# Design review: a nanobody against an HTH IS408-type domain

The starting design is a 122-residue nanobody (VHH), modelled against a bacterial HTH IS408-type domain-containing protein, possibly just one domain of it. The structures and binding effects described here all come from computation rather than measurement.

Target sequence: MATRRLSIRKIKEILRLKHGLGLSNRAIARSCNISHKTVKRYLERAREAGLGWPLPEGMDEEALEERLFPGT

Starting nanobody: QVQLQESGGGLVQAGGSLRLSCAVSGSIFSINAMGWYRQAPGKQREFVASITSGGIIAYRDSVKGRFTISRDNAKNTVYLQMNSLKPEDTAVYYCNATSYEGDTFRPEDQYWGQGTQVTVSS

Predicted starting complex, target first:
Amino acid sequence: MATRRLSIRKIKEILRLKHGLGLSNRAIARSCNISHKTVKRYLERAREAGLGWPLPEGMDEEALEERLFPGT
Amino acid sequence: QVQLQESGGGLVQAGGSLRLSCAVSGSIFSINAMGWYRQAPGKQREFVASITSGGIIAYRDSVKGRFTISRDNAKNTVYLQMNSLKPEDTAVYYCNATSYEGDTFRPEDQYWGQGTQVTVSS
């Protein structure tokens, strides 16, 4: 089943809060008004893709989408 | 201490092929992802391709079907086979590697090579 996914802007915010500011997953969930489960899911996907914060130079939003969701 | 060295660049006519290599040297414990970026004169650096330690591959749309990224895990080396080259592929190609072990990524967990020039003439 396809799952509706967060916007790339929201995913970038999750990465910044986690890796840039060191917030807990629950604090991120409160800050972004999303579930703790959703935060954990996107953080795990980014880790599998080898992405944290800051993003590499040249990683625009199109590239980030391709890295996180290859083949879509 | 960690160094990335690109090789395989050069001059080629449109429609031709090149194979880039990027080798990691120095003390590195694990690599989460390796990839290629490129920068043409007067333009911003842009993502080209990546491969993770788990084998997840991503490509920029404009290179899909023409470029193939691959990795030799034993050597910590990544390759970019570039086929059907076009003049718009002309750029300096940079290797990138990300290596972190903890729960949190730090800026020093990214590494860049010095770049290799690829020139595609028409």
């Amino acid at each position: 089943m396809a799952t509706r996914r967060l916007s790339i802007r929201k995913i970038k915010e999750i990465l910044r809060l986690k890796h840039g500011l060191g917030l807990s997953n629950r604090a991120i969930a409160r800050s972004c008004n999303i579930s703790h489960k959703t935060v954990k899911r996107y953080l795990e996907r980014a880790r599998e893709a080898g992405l944290g914060w800051p993003l590499p130079e040249g990683m625009d939003e199109e590239a980030l989408e391709e890295r996180l969701f290859p083949g879509t | 201490q960690v160094q990335l060295q690109e090789s395989g660049g050069g001059l080629v006519q449109a429609g031709g092929s090149l194979r880039l290599s990027c080798a990691v040297s120095g003390s590195i414990f694990s690599i989460n992802a390796m990839g290629w970026y490129r920068q043409a004169p007067g333009k911003q650096r842009e993502f080209v391709a990546s491969i993770t330690s788990g084998g997840i591959i991503a490509y920029r749309d404009s290179v899909k079907g023409r470029f193939t990224i691959s990795r030799d895990n034993a050597k910590n080396t990544v390759y970019l086979q570039m086929n059907s080259l076009k003049p718009e592929d002309t750029a300096v190609y940079y290797c990138n590697a990300t290596s972190y072990e903890g729960d949190t990524f730090r800026p020093e967990d990214q590494y860049w090579g010095q770049g290799t020039q690829v020139t595609v003439s028409s």

Numbering runs sequentially along each chain, not by an antibody scheme. The nanobody's framework covers the target's Pro56–Met59 loop: Tyr37, Arg45, Phe47 and Trp112 rest against it, and Phe47 forms a backbone hydrogen bond with target Gly58. Binder Tyr37 and Ser50 hydrogen-bond to target Arg67, while binder Lys64 pairs with target Glu66.

CDR3 covers a second patch. Its Tyr100 lies against target Arg47, Asp103 forms a salt bridge with target Lys18, and Phe105 meets target His19, Gly52 and Trp53. Each variant is built on the current lead and compared with it.

## 1. Phe105→Tyr

Phe105 in CDR3 sits against target His19, Gly52 and Trp53, with a backbone hydrogen bond to His19. The Phe105→Tyr variant brings no predicted gain or loss, so the lead stays.

Tyrosine keeps His19 and Trp53 but loses Gly52 and the hydrogen bond, and two neighbouring CDR3 contacts lapse. Retaining an aromatic ring may be enough here.

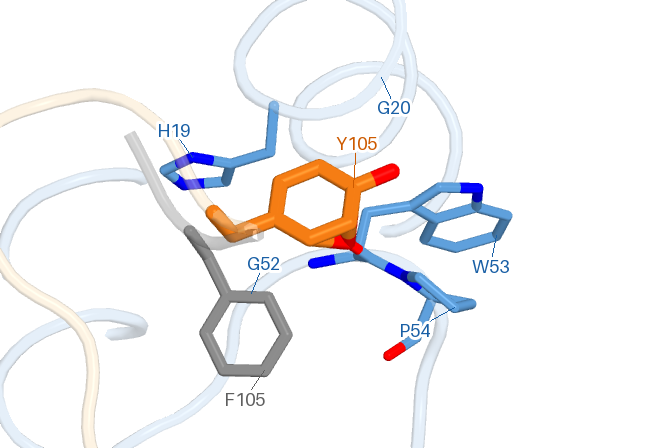
Phe105→Tyr near His19, Gly52 and Trp53, with the old side chain gray, the new one orange and target residues blue. Only one of the repeated predictions is pictured each time, with dashes for its possible hydrogen bonds; the text goes by what most predictions agree on, which may be fewer bonds.

## 2. Ile57→Pro

Ile57 in CDR2 only grazes target Pro70. The Ile57→Pro variant is expected to bind more strongly and becomes the current lead.

Proline is equally peripheral. Elsewhere, binder Asn32 gains a hydrogen bond to the target's Arg47 backbone, binder Asp61 is no longer near the like-charged target Glu66, and binder Thr52 leaves target Ala49. The benefit is probably indirect.

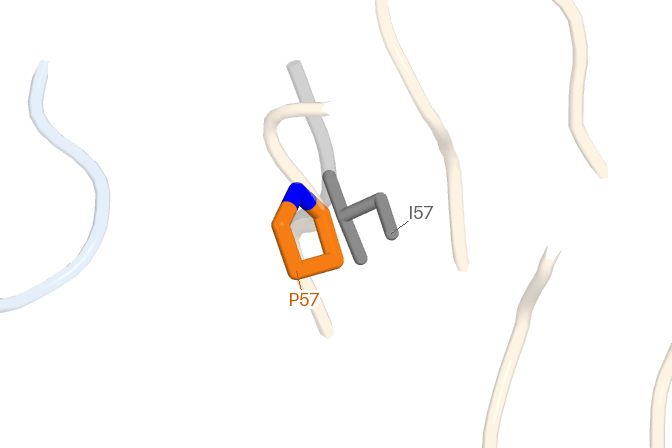
Ile57→Pro, with no target residue near enough to draw.

## 3. Pro107→Arg

Pro107 in CDR3 makes glancing contact with target Pro54. Against the target, Pro107→Arg makes for a far worse predicted binder and is set aside.

Arginine hardly reaches Pro54 either, and binder Asn32 loses its hydrogen bond. Proline restricts the backbone, so it may be holding CDR3 in shape.

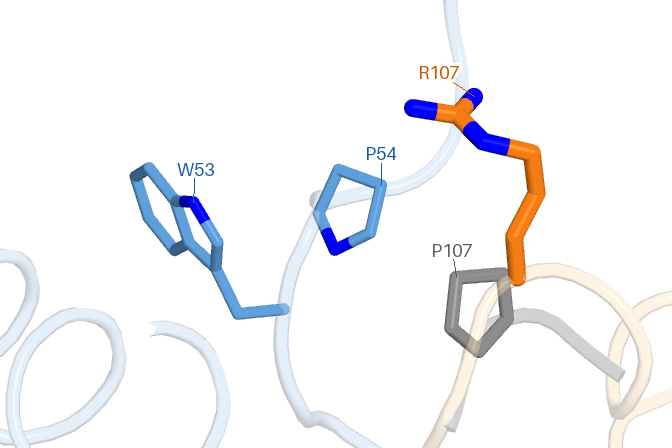
Pro107→Arg beside target Trp53 and Pro54.

## 4. Gln110→Trp

Gln110 in CDR3 rests on target Pro56. The Gln110→Trp variant is a drop, with weaker predicted binding.

Tryptophan still meets Pro56. Binder Ala33 and Thr52 gain contacts, but binder Phe47 loses target Met59, and binder Asp61 again approaches target Glu66. The bulky ring may nudge the framework out of its seat.

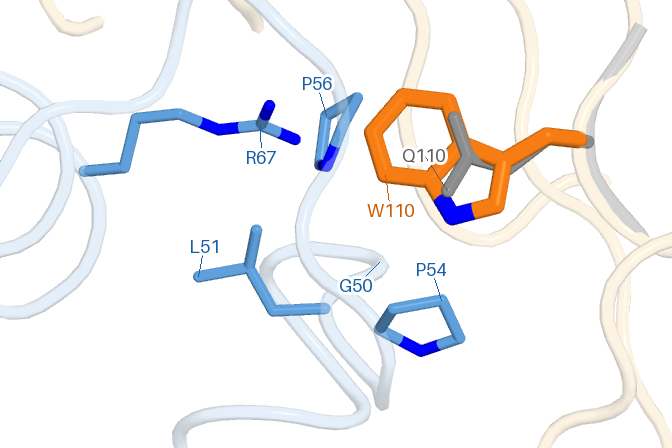
Gln110→Trp among target Gly50, Leu51, Pro54, Pro56 and Arg67.

## 5. Pro107→Gly

This change removes the CDR3 proline ring that brushes target Pro54. The variant is expected to bind much more weakly than the current lead.

The model cannot place it reliably. With both a long side chain and none faring badly, the loss of proline's backbone constraint is a plausible common cause.

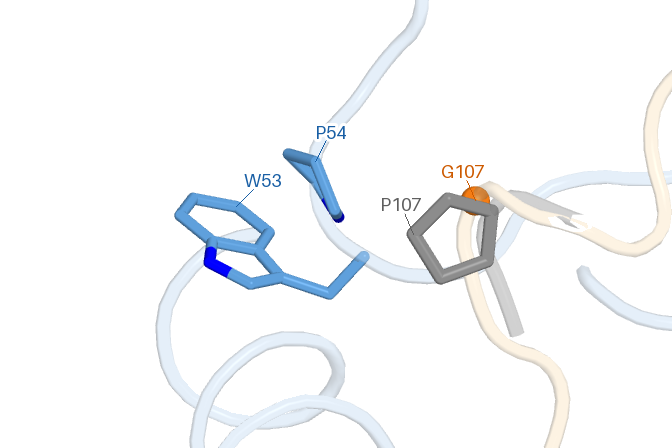
Pro107→Gly near target Trp53 and Pro54.

## 6. Tyr100→Arg

The ring of CDR3 Tyr100 lies against target Arg47. Tyr100→Arg makes for a far worse binder in the prediction.

No dependable complex emerges. An aromatic face can pack against an arginine side chain, whereas a second positive charge would probably be repelled.

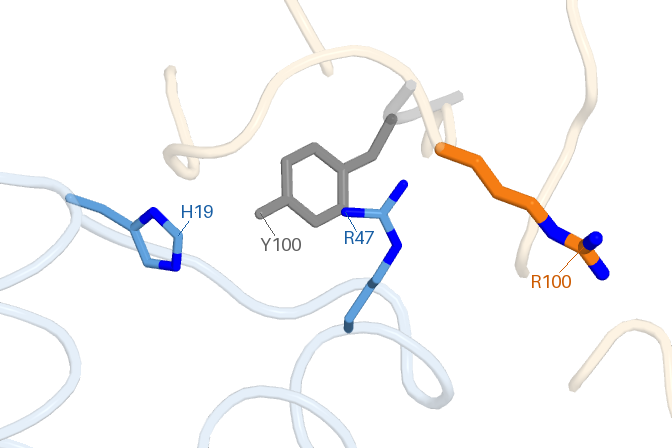
Tyr100→Arg laid onto the earlier design's pose, beside target His19 and Arg47.

## 7. Tyr100→Lys

Lysine replaces the same ring beside target Arg47. The Tyr100→Lys variant is a drop, predicted to bind far worse.

Its placement is also uncertain. Both basic substitutions remove the ring and add positive charge, and these results cannot separate the two effects.

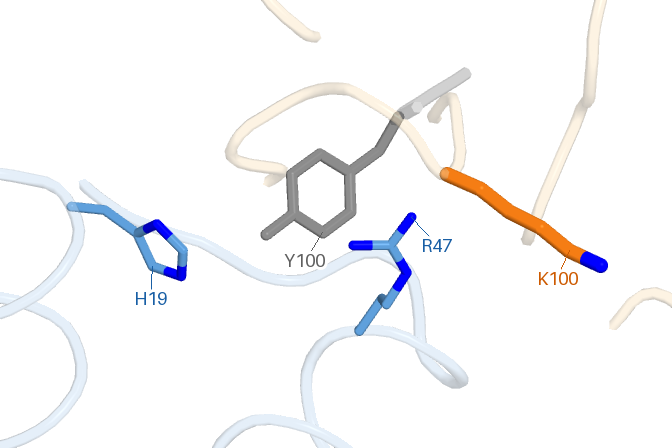
Tyr100→Lys overlaid on the earlier design's pose, with target His19 and Arg47.

## 8. Thr104→Ser

Thr104 in CDR3 leans on target His19. The Thr104→Ser variant is computed to bind much more weakly than the current lead.

Serine only skims His19, and binder Gln110 leaves target Pro56. New contacts, including a hydrogen bond from binder Tyr100 to the target's Leu51 backbone, do not compensate. Threonine's methyl group may support local packing or loop shape.

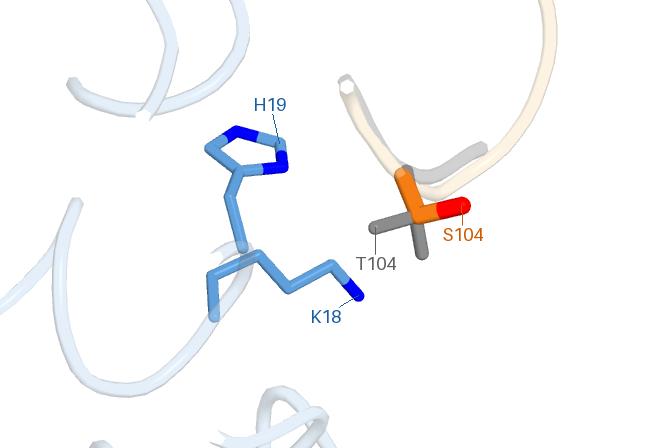
Thr104→Ser next to target Lys18 and His19.

## 9. Asn32→Gly + Ser50→Val + Tyr100→Ile

Asn32 in CDR1 hydrogen-bonds to the target's Arg47 backbone, Ser50 in CDR2 to target Arg67, and Tyr100 contacts target Arg47. Together the changes make for a far worse predicted binder.

No trustworthy binding mode is found. Two hydrogen-bonding side chains and a ring disappear at once, so the blame cannot be divided.

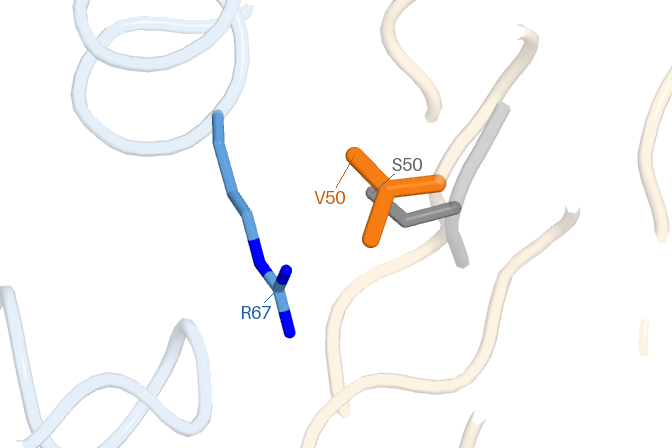
Ser50→Val, one of this variant's changes, beside target Arg67.

## 10. Phe29→Ser + Tyr100→Phe + Asp109→Asn

Phe29 in CDR1 and Asp109 in CDR3 have no consistent target contact, while Tyr100 meets target Arg47. This variant is a keeper: it is predicted to bind better, and all three changes enter the lead.

Phe100 contacts target Gly50 and Leu51 as well as Arg47, while Ser29 and Asn109 stay off the target. Binder Asp103 loses its salt bridge, and Phe105 its backbone hydrogen bond. Shedding the hydroxyl may let the ring settle against a nonpolar patch, but no single change can take the credit.

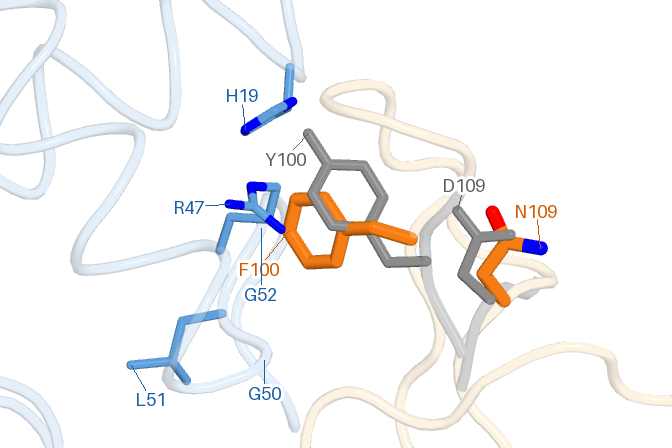
Tyr100→Phe and Asp109→Asn, with target His19, Arg47, Gly50, Leu51 and Gly52.

## 11. Phe100→Ile

Phe100 spans target Arg47, Gly50 and Leu51. The Phe100→Ile variant is expected to bind far more weakly than the current lead.

Isoleucine keeps Arg47 and Gly50 but misses Leu51. Backbone hydrogen bonds appear, and the salt bridge from binder Asp103 to target Lys18 returns, to no avail. Greasiness alone seems insufficient, and the ring's reach and flat shape probably matter.

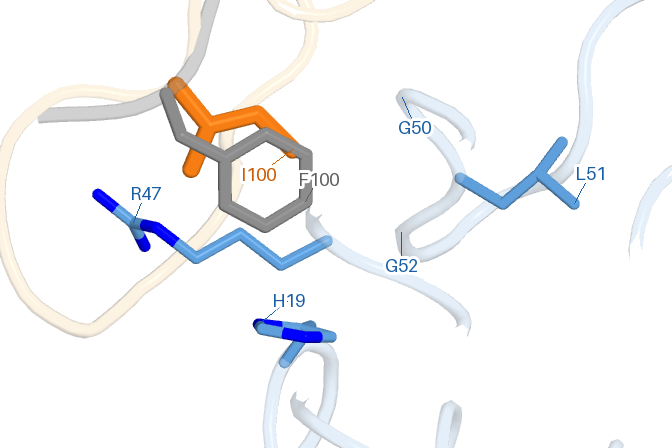
Phe100→Ile facing target His19, Arg47, Gly50, Leu51 and Gly52.

## 12. Ser50→Gly + Pro57→Leu + Phe100→Asn

Ser50 hydrogen-bonds to target Arg67, Pro57 brushes target Pro70, and Phe100 covers target Arg47, Gly50 and Leu51. The combination makes for a far worse predicted binder.

The complex is too uncertain to read contacts from. Weakening the CDR2 and CDR3 footholds together is a plausible cause.

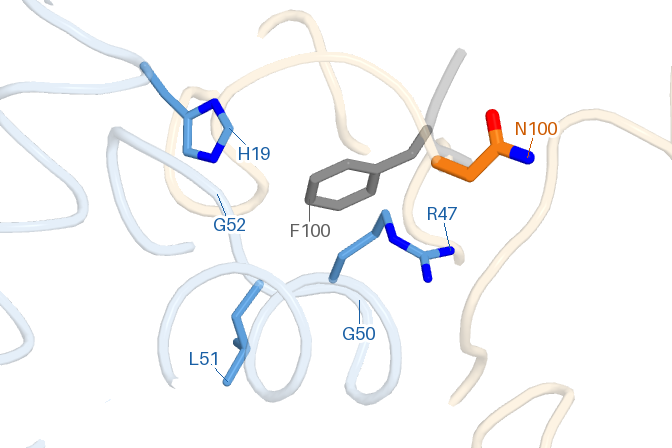
Phe100→Asn laid onto the earlier design's pose, near target Arg47, Gly50 and Leu51.

## 13. Gly102→Glu + Asp103→Tyr + Phe105→Tyr

In CDR3, Gly102 and Asp103 lightly touch target Arg47, Asp103 also grazes target His19, and Phe105 meets target His19, Gly52 and Trp53. The variant is a drop, with far weaker predicted binding.

Glu102 remains marginal, Tyr103 finds no lasting partner, and Tyr105 shifts to target Lys18, His19 and Leu43. Binder Asn32, Phe47 and Thr98 each lose a contact. Tyr105 alone was neutral in the starting design, which casts suspicion on the other changes or the combination.

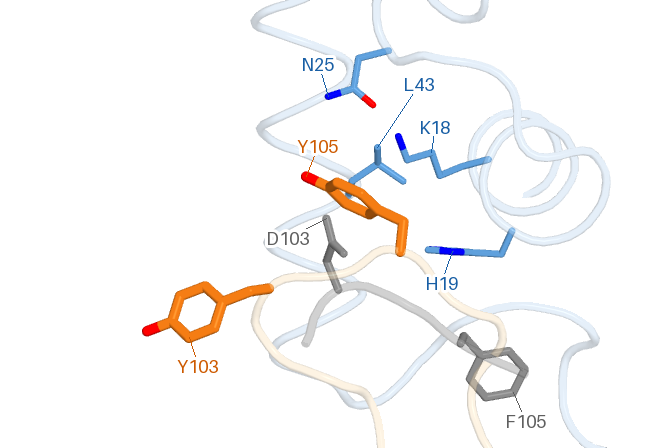
Phe105→Tyr and Asp103→Tyr, with the old binder laid onto the new pose, near target Lys18, His19, Asn25 and Leu43.

## 14. Phe105→Thr

The Phe105 ring contacts target His19, Gly52 and Trp53. The Phe105→Thr variant is expected to bind more weakly than the current lead.

Threonine makes only faint contact with target Lys18, His19 and Trp53. Since tyrosine was tolerated, the site probably needs a ring large enough to bridge His19 and Trp53.

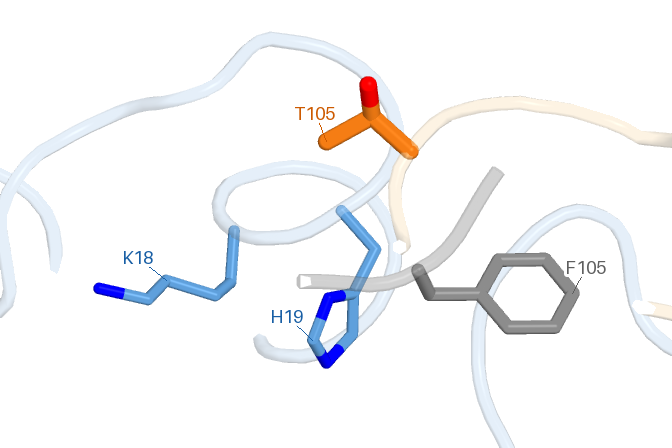
Phe105→Thr, with the old binder laid onto the new pose, beside target Lys18 and His19.

## 15. Thr98→Ser + Phe100→Met + Pro107→Gly

CDR3 Thr98 touches target Gly50 and hydrogen-bonds to its backbone. Phe100 covers target Arg47, Gly50 and Leu51, and Pro107 grazes target Pro54. These changes make for a worse predicted binder.

Ser98 preserves the bond, Met100 extends to target His19 and Gly52, and Gly107 brushes target Trp53. Binder Asp103 also regains target Lys18. The contacts do not explain the decline, though Pro107→Gly was costly alone in an earlier lead.

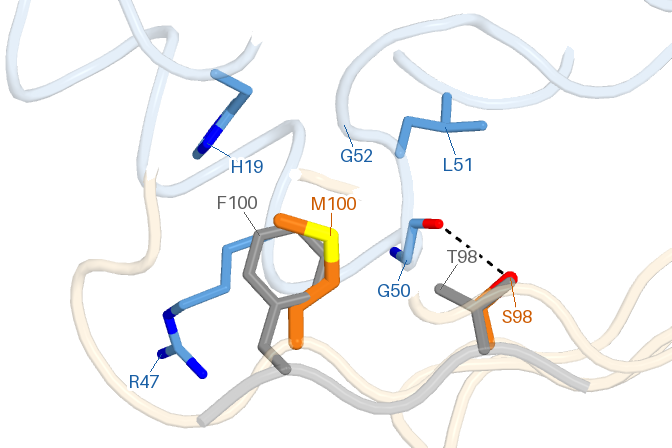
Phe100→Met and Thr98→Ser, with target His19, Arg47, Gly50, Leu51 and Gly52.

## 16. Pro57→Gly

Pro57 sits at the interface edge, just reaching target Pro70. The Pro57→Gly variant shows no predicted gain or loss, and proline stays.

Glycine is similarly marginal, and binder Tyr59 gains a backbone hydrogen bond to target Glu66. Because flexible glycine matches proline, the earlier gain may owe more to removing isoleucine than to stiffening CDR2.

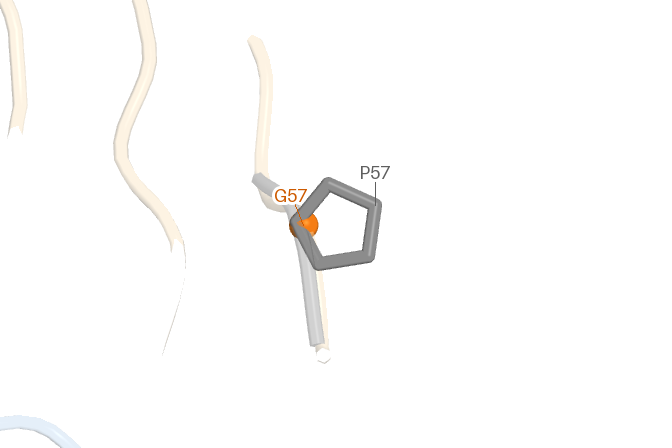
Pro57→Gly, with no target residue within drawing range.

## 17. Thr98→Val + Phe100→Tyr + Gln110→Glu

Thr98 hydrogen-bonds to the target's Gly50 backbone, Phe100 covers target Arg47, Gly50 and Leu51, and Gln110 rests on target Pro56. The variant is expected to bind far more weakly than the current lead.

The nanobody shifts position: Val98 meets target Leu21, Tyr100 meets target Leu23 and Ala27, and Glu110 pairs with target Arg16. Losing the hydroxyl at 98 or putting charge beside Pro56 could disfavor the original site, but neither is isolated.

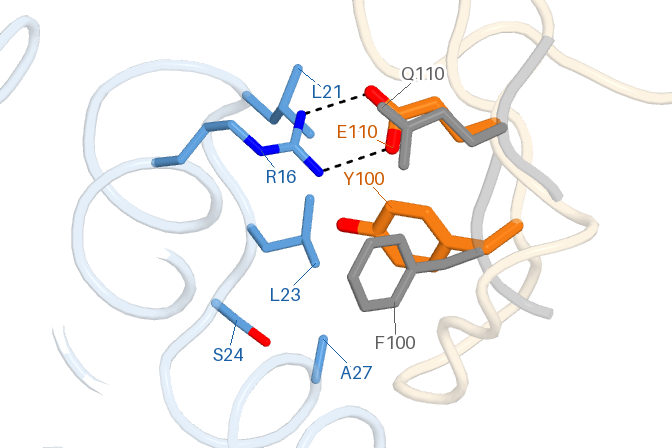
Phe100→Tyr and Gln110→Glu, with the old binder laid onto the new pose, near target Arg16, Leu21, Leu23 and Ala27.

## 18. Asn32→Trp

Asn32 in CDR1 hydrogen-bonds to the backbone of target Arg47. Asn32→Trp makes for a worse binder in the model.

Tryptophan lies against target Arg47 and Glu48, and binder Tyr37 gains target Glu57, but the hydrogen bond is gone. A small polar group seems to suit this charged edge better than bulk.

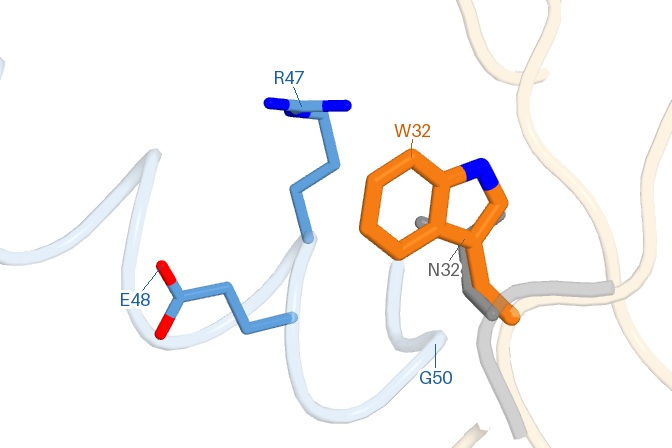
Asn32→Trp beside target Arg47, Glu48 and Gly50.

## 19. Gln110→Ile

Gln110 contacts target Pro56. The Gln110→Ile variant is a keeper, predicted to bind better, and becomes the lead.

Isoleucine reaches both target Pro54 and Pro56. Binder Pro107 now settles on Pro54 and binder Tyr37 on target Glu57, while binder Thr98 loses its packing against target Gly50. A compact hydrophobic group probably fits these proline rings better than polar glutamine or oversized tryptophan.

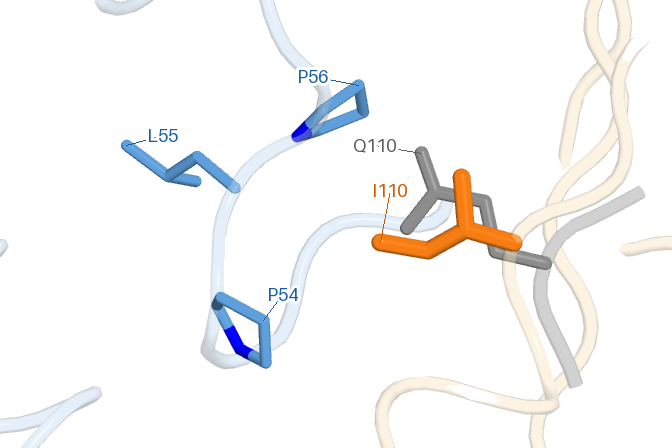
Gln110→Ile against target Pro54, Leu55 and Pro56.

## What this target wants from a binder

The best design is variant 19, carrying Phe29→Ser + Ile57→Pro + Tyr100→Phe + Asp109→Asn + Gln110→Ile. Its interface is modelled with confidence, and its predicted binding is far better than that of the starting design.

Final nanobody: QVQLQESGGGLVQAGGSLRLSCAVSGSISSINAMGWYRQAPGKQREFVASITSGGIPAYRDSVKGRFTISRDNAKNTVYLQMNSLKPEDTAVYYCNATSFEGDTFRPENIYWGQGTQVTVSS

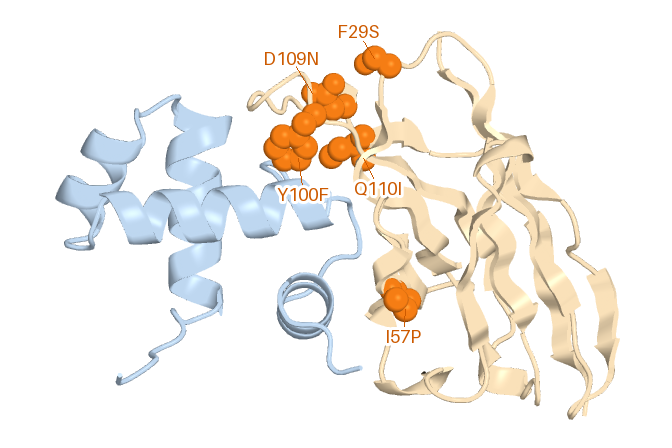
The final complex, with the target pale blue, the binder pale orange and side chains that differ from the start as orange spheres.

The predictions favor shaped nonpolar contact from CDR3: phenylalanine at 100 against target Arg47, Gly50 and Leu51, an aromatic ring at 105 between target His19 and Trp53, and isoleucine at 110 on target Pro54 and Pro56. They also favor keeping binder Pro107 and Thr104, perhaps for loop shape, and proline or glycine at 57.

Small polar side chains appear to secure the edges, with binder Asn32 and Thr98 bonding to the target backbone and binder Ser50 to target Arg67, though only Asn32 was changed alone. Framework Tyr37, Arg45, Phe47 and Trp112 cover the target's Pro56–Met59 loop, and Lys64 pairs with target Glu66. These positions were never varied.

The predictions argue against positive charge or isoleucine at binder position 100, threonine at 105, tryptophan at 32 or 110, and arginine or glycine at 107. Extra polar contacts repeatedly fail to rescue a variant, so the modelled preference is for preserving the fit of CDR3 first.